Biochemist: The target is ribosomal protein S18-alanine N-acetyltransferase from Cyanobacteriota, possibly one domain of it: MADVPALVELDRRSLGGLWSAAGYCREIDSPNSCLRVLNHRSQADRLEPSTATIEAIDRLGLGCYWAILDEAHITVLGIDPRYQRRGLGRWLLIQLLEEACQRGLTRATLEVRPSNPVALHLYQSFGFEVLGHRKRYYPDGEDALILWQNSLKTTTFQENLSHRRTAAAAQLAQQGWQIVGQKDVANRT
The starting design is a 64-residue minibinder: SQREAIRRYIKEVIAELERARDAGRLTPALERQYELLREILDGGVDEDLYEYDPETKRVRRKPQ

Predicted starting complex, target first:
């Protein structure tokens, strides 16, 4: 069971408080959602002769989509600000898209602020294209760009995604990250 | 029937989306999907476009 309070705190730090504890509980239990959490595991320094090493687990990032009909609606993709710009967001996006492909979904959609060029370039590098926008969606009056990747079932997309996974894993390894499972990353710094 | 199964799926997803809206969690992507599902339900389910898979318990758009 994911640690919901830790997810809420990560959400606050990375997304500005998008979802409540009840929201994350529902996502964990929903058969139509995919939730992925990146964890950083470290060892606590305190040992006693009769006790095991105590591990500390920190939440580095989270991603979520809802599978509705044949679409993956990416609703959350956030990385702890202390760990941004290291390829972890790209890694999470790859995990979500691979799961969507495994479910047999045909497309993925999401929204992004036009004023967030880093996220926009990331999504466009995966072949997302601007479909449209929602005027004045965000509280500050900024429009939301609606992006669409229509080709999840094509061999071309899936082969490219596989190559991107390999490249992203190599980049993370060069930075000293070790991928211990699909959703875990061990920092060796 | 297929139509009845499709309608049940859509109603269940709509209920989940309404709970998300009540909790302040409805994003633009989910809002767009909510509007689409409402339109499908109100306009009648087209079995030429959608099918229900009892193994996965999901509805999908048929290949074009």
């Amino acid at each position: 069971m994911a640690d919901v309070p830790a997810l809420v705190e990560l959400d606050r730090r990375s997304l500005g408080g998008l979802w409540s504890a009840a929201g994350y509980c529902r996502e964990i239990d929903s058969p139509n959602s995919c939730l992925r959490v990146l964890n950083h595991r470290s060892q606590a320094d305190r040992l006693e002769p009769s006790t095991a090493t105590i591990e500390a687990i920190d939440r580095l990032g989270l991603g979520c989509y809802w599978a509705i009909l044949d679409e993956a609606h990416i609703t959350v993709l956030g990385i702890d600000p202390r760990y941004q710009r290291r390829g972890l967001g790209r890694w999470l996006l790859i995990q979500l898209l691979e799961e969507a492909c495994q479910r047999g979904l045909t497309r993925a959609t999401l929204e992004v602020r036009p004023s967030n060029p880093v996220a926009l370039h990331l999504y466009q590098s995966f072949g997302f294209e601007v479909l449209g926008h929602r005027k004045r969606y965000y509280p500050d009056g900024e429009d939301a760009l609606i992006l669409w990747q229509n080709s999840l079932k094509t061999t071309t997309f899936q082969e490219n995604l596989s190559h991107r996974r390999t490249a992203a894993a190599a980049q993370l390894a060069q930075q000293g990250w070790q991928i211990v499972g699909q959703k875990d990353v061990a920092n060796r710094t | 029937s297929q139509r009845e199964a499709i309608r049940r799926y859509i109603k269940e997803v709509i209920a989940e989306l309404e709970r998300a809206r009540d909790a302040g969690r409805l994003t633009p992507a989910l809002e767009r999907q909510y509007e689409l599902l409402r339109e499908i339900l109100d306009g009648g389910v087209d079995e030429d476009l959608y099918e229900y898979d009892p193994e996965t318990k999901r509805v999908r758009r048929k290949p074009q």
What does the site look like, and how does this design sit on it?

Structural biologist: The target offers a greasy patch, W66, I68 and L69, flanked by W19 and Y137. Around it are charges: acidic D70, E71 and E111, basic R26, R103, R107 and R134. The binder covers this with two helices and a two-stranded sheet. L17 on helix 1 and L30 on helix 2 rest on W66, while R32 pairs with E71 and E31 with R134. Every pose here is modelled, and every effect I report comes from a computed score of the interface, not from an experiment.

Biochemist: The first mutant combines L17V on helix 1, R25F in the loop between helices, and A29N+E31A on helix 2. Relative to the parent, would it be expected to raise or lower binding to the target?

Structural biologist: Neither; predicted binding is about unchanged, so the parent stays. V17 keeps W66 but loses I68. F25 still covers W19 and G23, without R25's positive charge beside R26. N29 adds a hydrogen bond to H73, whereas A31 gives up the salt bridge to R134. Gains and losses may simply offset.

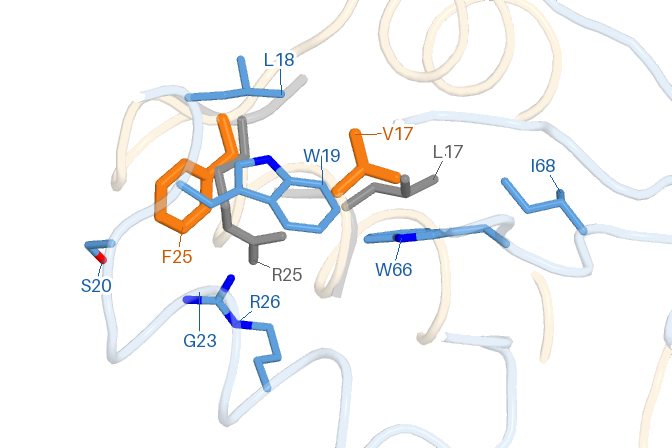
L17V and R25F near target residues W19, G23, W66 and I68, with the old side chains gray, the new ones orange and the target's residues blue. The close-ups each come from a single predicted structure, whose polar contacts are dashed; only those that persist from model to model count as bonds in the text.

Biochemist: Next is A29I+E31D, both on helix 2. Would that mutant be expected to bind the target more weakly than the parent, or more strongly?

Structural biologist: Probably neither; it is predicted roughly equal, and the parent stays. I29 keeps the backbone hydrogen bond to E111 that A29 makes, and adds packing on H73, T109 and I146. D31 keeps the negative charge but loses R134, perhaps because its side chain is shorter. The new greasy contact may pay for that loss.

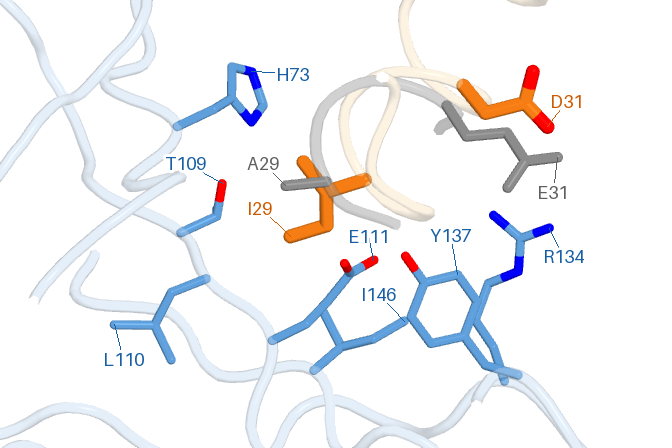
A29I and E31D near target residues H73, E111, R134 and I146.

Biochemist: Does G24E+L37F, one in the loop and one on helix 2, give this binder better predicted affinity for the target than the parent has?

Structural biologist: No, about equal affinity is predicted, and the parent is kept. G24 touches nothing; E24 reaches W19 and the backbone of S20. F37 holds L69, as L37 does, and adds I68. Meanwhile the salt bridges from E31 to R134 and from R32 to E71 disappear, which may cancel the gains.

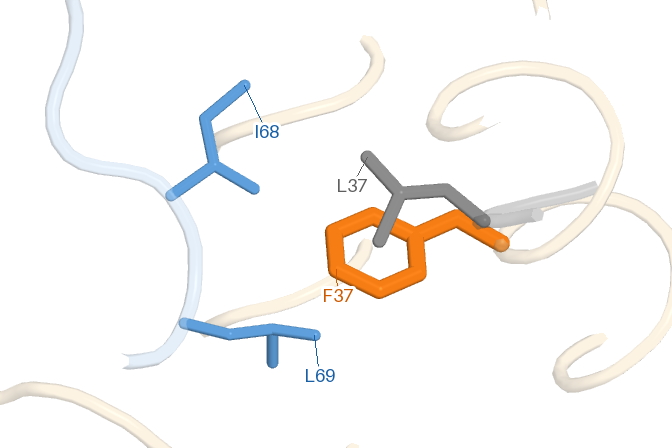
L37F near target residues I68 and L69.

Biochemist: I'd like to ask whether E16P+L17T+R25K+L30H is bad news for predicted binding. The first two are on helix 1, then come the loop and helix 2.

Structural biologist: Yes, bad news: the mutant is predicted to be a weaker binder, and the parent stays. Its pose is too uncertain to read its contacts. In the parent, E16, L17 and L30 all lie against W66, and R25 against W19. One plausible factor is that T17 is smaller and more polar than the leucine it replaces on a greasy surface, but the four mutations aren't separated.

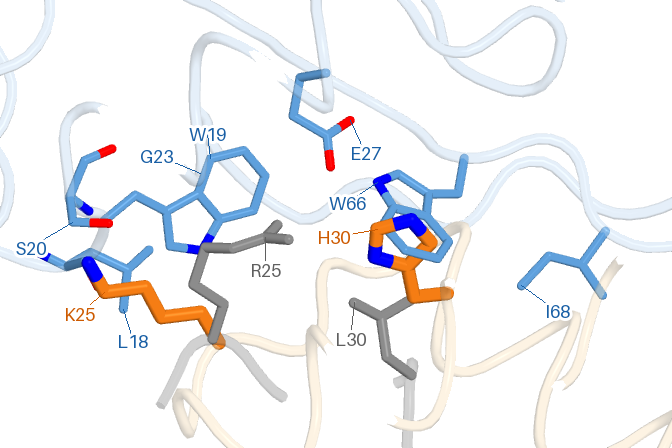
R25K and L30H laid onto the earlier design's pose, near target residues W19, G23, W66 and I68.

Biochemist: With A29G+R60T, on helix 2 and strand 2, is predicted binding to the target tightened or loosened?

Structural biologist: Tightened, by a large predicted margin, so G29 and T60 enter the parent. Yet the contacts change little. G29 keeps the backbone hydrogen bond to E111, T60 only grazes L69, and the unchanged R58 now bonds to the backbone of L69. That doesn't explain so large an effect, nor say which mutation matters.

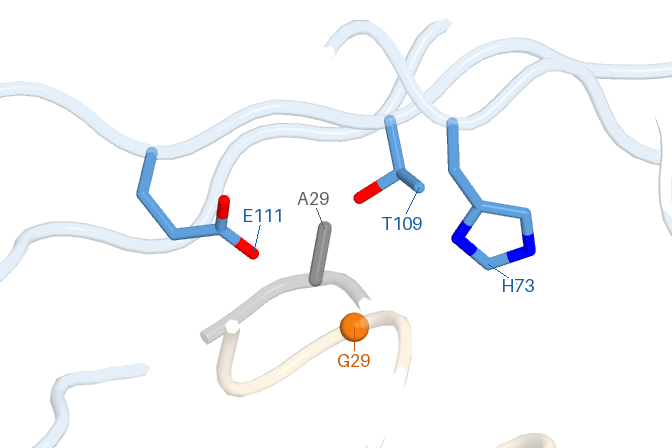
A29G near target residues H73, T109 and E111.

Biochemist: Rate Y9W+P28V, at helix 1 and the start of helix 2, as a modification to the binder's predicted binding.

Structural biologist: Harmful, most likely; the prediction is worse and the parent stands. Y9 hydrogen-bonds to the backbone of L69. W9 gives that up for a bond to N32 and packing on N32, I68 and L69. V28 keeps E111, R134 and I146 but loses Y137. Those two losses may outweigh the larger aromatic's gains.

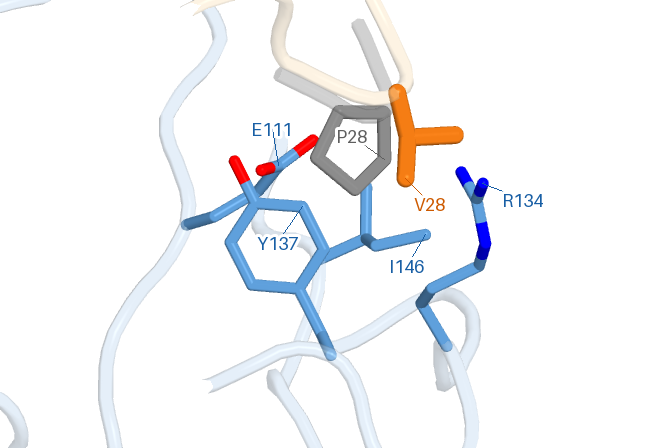
P28V near target residues E111, R134, Y137 and I146.

Biochemist: Now R25M+G29P, in the loop and on helix 2. Would you expect it to raise or lower binding relative to the parent?

Structural biologist: It is predicted to lower it, so neither is kept. M25 still covers W19, adds G23 and removes the charge beside R26. P29 packs on E111 and Y137 but loses G29's backbone hydrogen bond to E111, and neighboring P28 loses E111 and R134. The disturbance around position 29 is the likelier cause, though the pair wasn't separated.

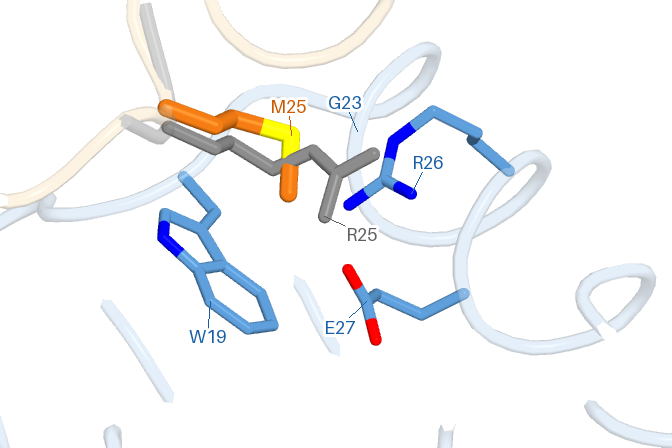
R25M near target residues W19, G23, R26 and E27, with the old binder laid onto the new pose.

Biochemist: Would the R32S+R58K mutant, on helix 2 and strand 2, be expected to bind the target more weakly than the parent, or more strongly?

Structural biologist: More weakly, by the prediction, and the parent remains. R32 pairs with E71 and packs on W148; S32 is short and uncharged, and does neither. K58 stays positive near R103 but loses R58's hydrogen bond to the backbone of L69. Losing the charge opposite E71 may hurt, but K58 may share the blame.

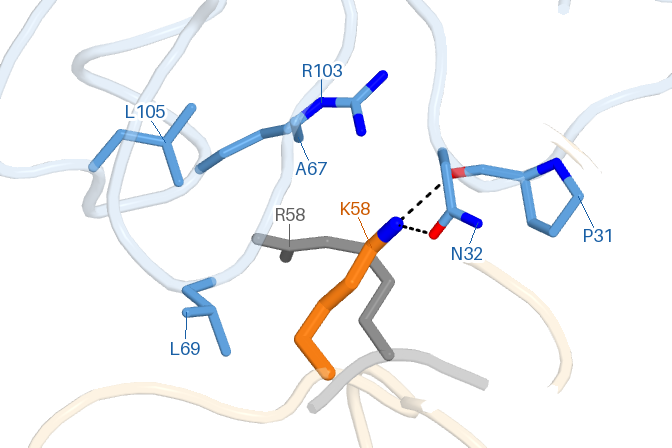
R58K near target residues L69, R103 and L105.

Biochemist: Does E31Q+R61Y, on helix 2 and strand 2, give better predicted affinity than the parent has?

Structural biologist: No, about equal affinity is predicted, and the parent is unchanged. Q31 has no charge to pair with R134, so that salt bridge goes. R61 makes only slight contact with D70, while Y61 packs on both L69 and D70. The aromatic ring may make up for the lost pairing.

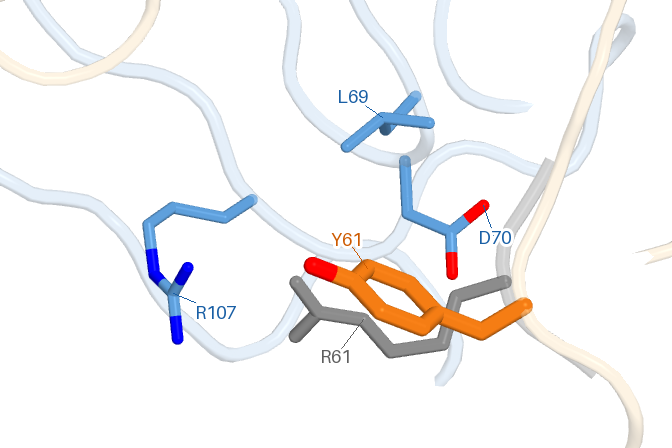
R61Y near target residues L69, D70 and R107.

Biochemist: And R25Q+Q33L, in the loop and on helix 2: is that bad news for the predicted binding?

Structural biologist: No, good news: predicted binding is plainly better, and both mutations join the parent. Q25 still packs on W19, bonds to the backbone of L18, and no longer sets a positive charge beside R26. L33 stays on I68 but trades Q33's hydrogen bonds to E71 and H73 for packing on E71. Relief of the charge clash is a reasonable guess, not an isolated result.

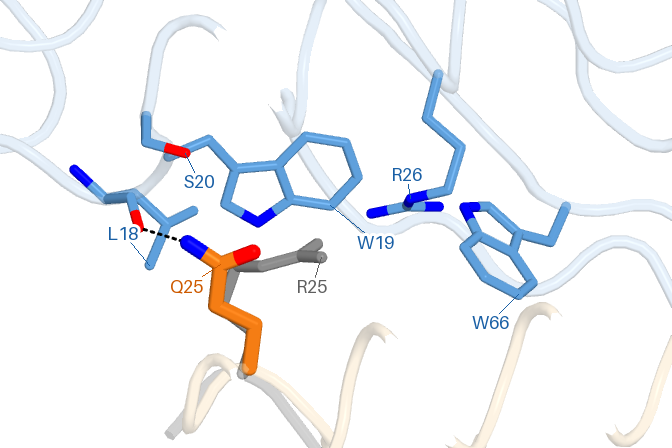
R25Q near target residues L18, W19, R26 and W66.

Biochemist: With A5L+E55K, on helix 1 and in a loop, is predicted binding tightened or loosened?

Structural biologist: Seemingly neither; it is predicted level with the parent, which stays. Neither position touches the target before or after, so an unchanged result is unsurprising.

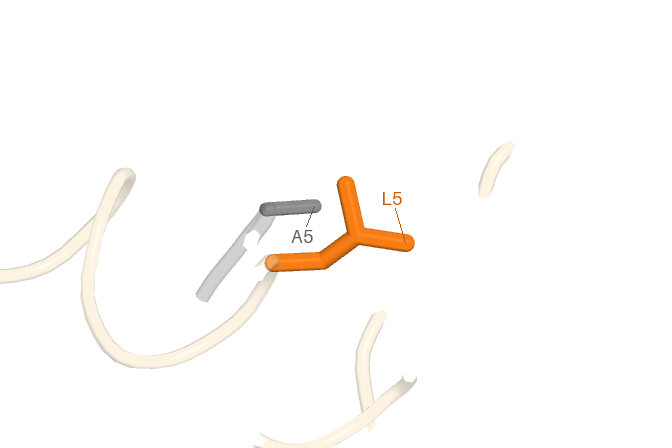
A5L, with no target residue close enough to be drawn.

Biochemist: Rate R19A+L30S+L36E+E55K for its predicted effect: helix 1, two sites on helix 2, and the loop again.

Structural biologist: Beneficial, most likely, by a plain predicted margin, and all four are carried forward. A19 rests on R26, where R19 brought a like charge. S30 keeps W66 but drops H73, E36 stays on L69 as L36 does, and K55 still touches nothing. Elsewhere, L26's backbone bonds to Y137 and R58 also reaches the backbone of R103. Removing R19's charge may help, but the four aren't separated.

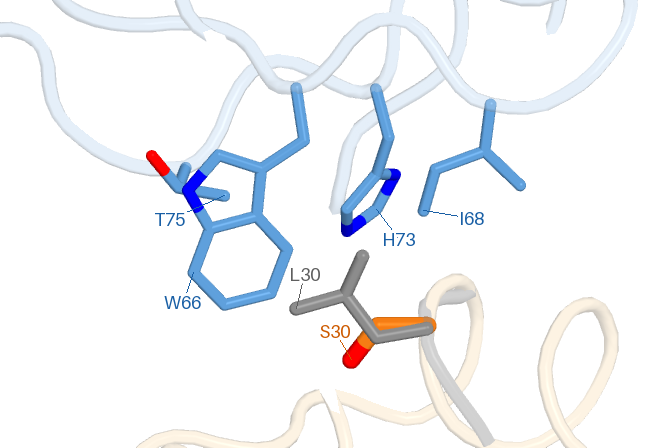
L30S near target residues W66, I68, H73 and T75.

Biochemist: Next, E16H+L17E on helix 1, E31K on helix 2 and R61W on strand 2. Would that be expected to raise or lower binding relative to the parent?

Structural biologist: It is predicted to lower it, and by a lot; the parent stays. H16 swaps E16's bonds to S30 and N32 for one to E27, plus packing on R26 and W66. E17 hardly meets W66 and loses I68. K31 forfeits the salt bridge to R134, and W61 the one to D70. A charge on the greasy patch and a positive one facing R134 both look unfavorable, though their shares are unknown.

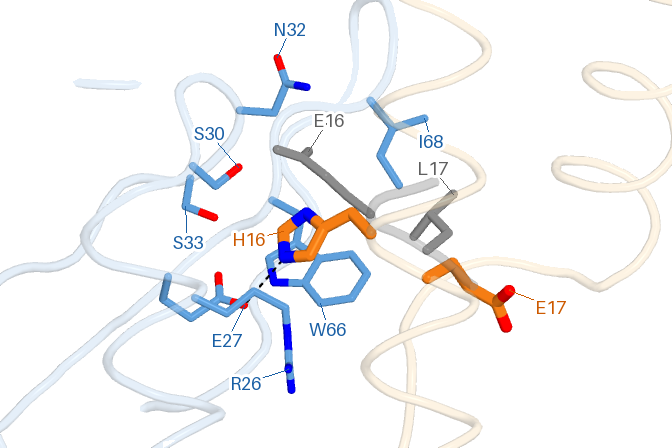
E16H and L17E near target residues R26, E27, S30, N32, W66 and I68.

Biochemist: Would Q25R+P28A+L37A+T60R, at the loop, helix 2 twice and strand 2, be predicted to bind more weakly than the parent, or more strongly?

Structural biologist: Much more weakly, by the prediction, so none is adopted. R25 gains a salt bridge to the target's E27 but is again beside R26. A28 keeps P28's contacts with E111, R134 and Y137. A37 is too small to hold L69 as L37 does, and R60 still packs on D70 but sits near K153. Lost packing and added positive charge may both contribute.

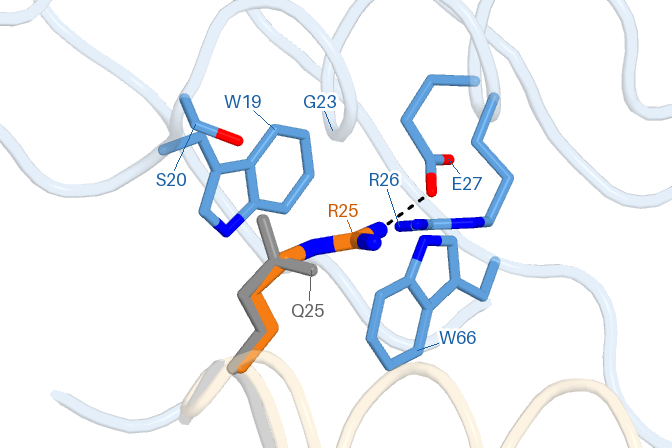
Q25R near target residues W19, G23, R26, E27 and W66.

Biochemist: Does Q2E+S30L, on helices 1 and 2, give better predicted affinity than the parent has?

Structural biologist: No, about equal affinity is predicted, and the parent holds. Position 2 touches nothing either way. L30 regains H73 alongside W66, but A20 leaves W66 and L26's backbone bond to Y137 is lost. Those changes may balance.

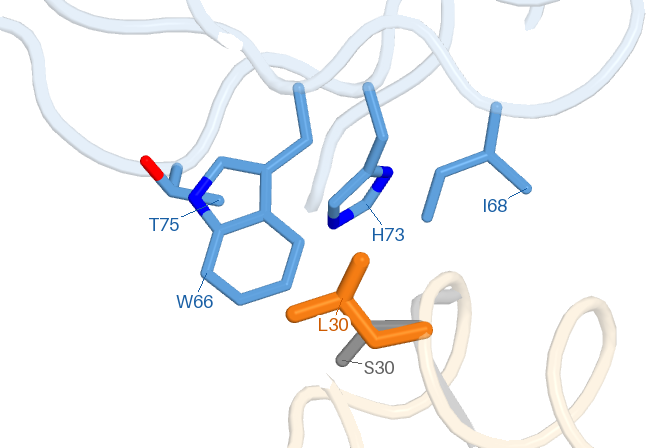
S30L near target residues W66, I68 and H73.

Biochemist: Now E16Q+R61P, on helix 1 and strand 2: is it bad news for the predicted binding?

Structural biologist: Yes, very bad news in the prediction, and the parent stays. Q16 bonds to S33 instead of S30 and N32. P61 still packs on L69 and D70, but has no charge to pair with D70. Backbone bonds from L26 to Y137 and from G29 to E111 vanish too. Together these lost bonds may account for the drop, but the contacts can't say which mutation is responsible.

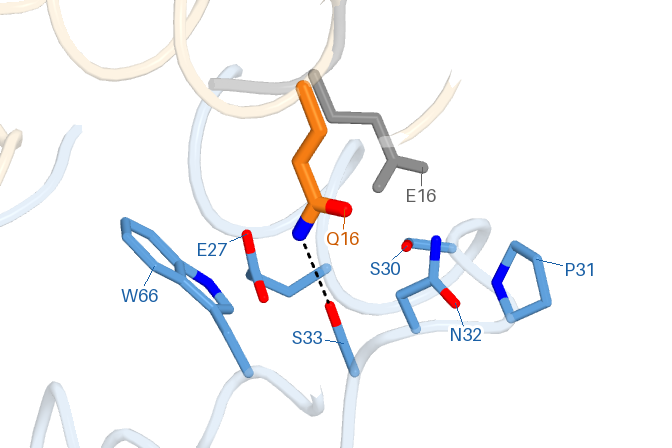
E16Q near target residues S30, N32, S33 and W66.

Biochemist: So which design finishes best?

Structural biologist: The parent from the R19A+L30S+L36E+E55K mutant, which also carries A29G, R60T, R25Q and Q33L. It is predicted to bind far better than the starting design, though whether it binds at all is untested. Its sequence: SQREAIRRYIKEVIAELEAARDAGQLTPGSERLYEELREILDGGVDEDLYEYDPKTKRVTRKPQ

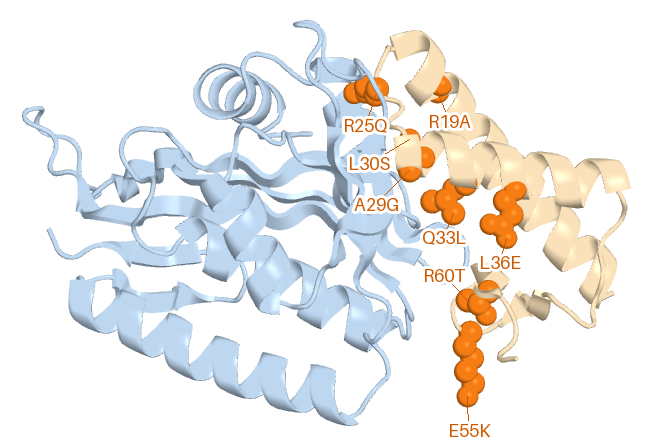
The whole final complex, with the target pale blue, the binder pale orange, and the side chains that differ from the start shown as orange spheres.

Biochemist: What, then, does this target want from a binder?

Structural biologist: The predictions favor a greasy side chain at 17 against W66 and I68: valine is tolerated, while threonine and glutamate appear only in losing mutants. Position 37 wants a large greasy group on L69; phenylalanine serves, but alanine sits in a losing set. At 25, an uncharged polar glutamine on W19 looks best, since lysine or a restored arginine comes with losses. Position 29 does best with glycine and its backbone bond to E111; asparagine and isoleucine only match alanine, and proline loses the bond.

The predictions also favor keeping R32 for E71, R58 for the backbones of L69 and R103, Y9 for L69, P28 for Y137 and E16 for S30 and N32. Their replacements all fall in weaker-scoring mutants, though always alongside other changes. Position 31 is more forgiving: alanine, aspartate and glutamine all pass, but lysine facing R134 is best avoided. At 61, arginine or tyrosine is acceptable. Position 30 takes serine or leucine about equally. Above all, be wary of extra positive charge near R26 and K153, and of a charged group pressed against W66 and I68.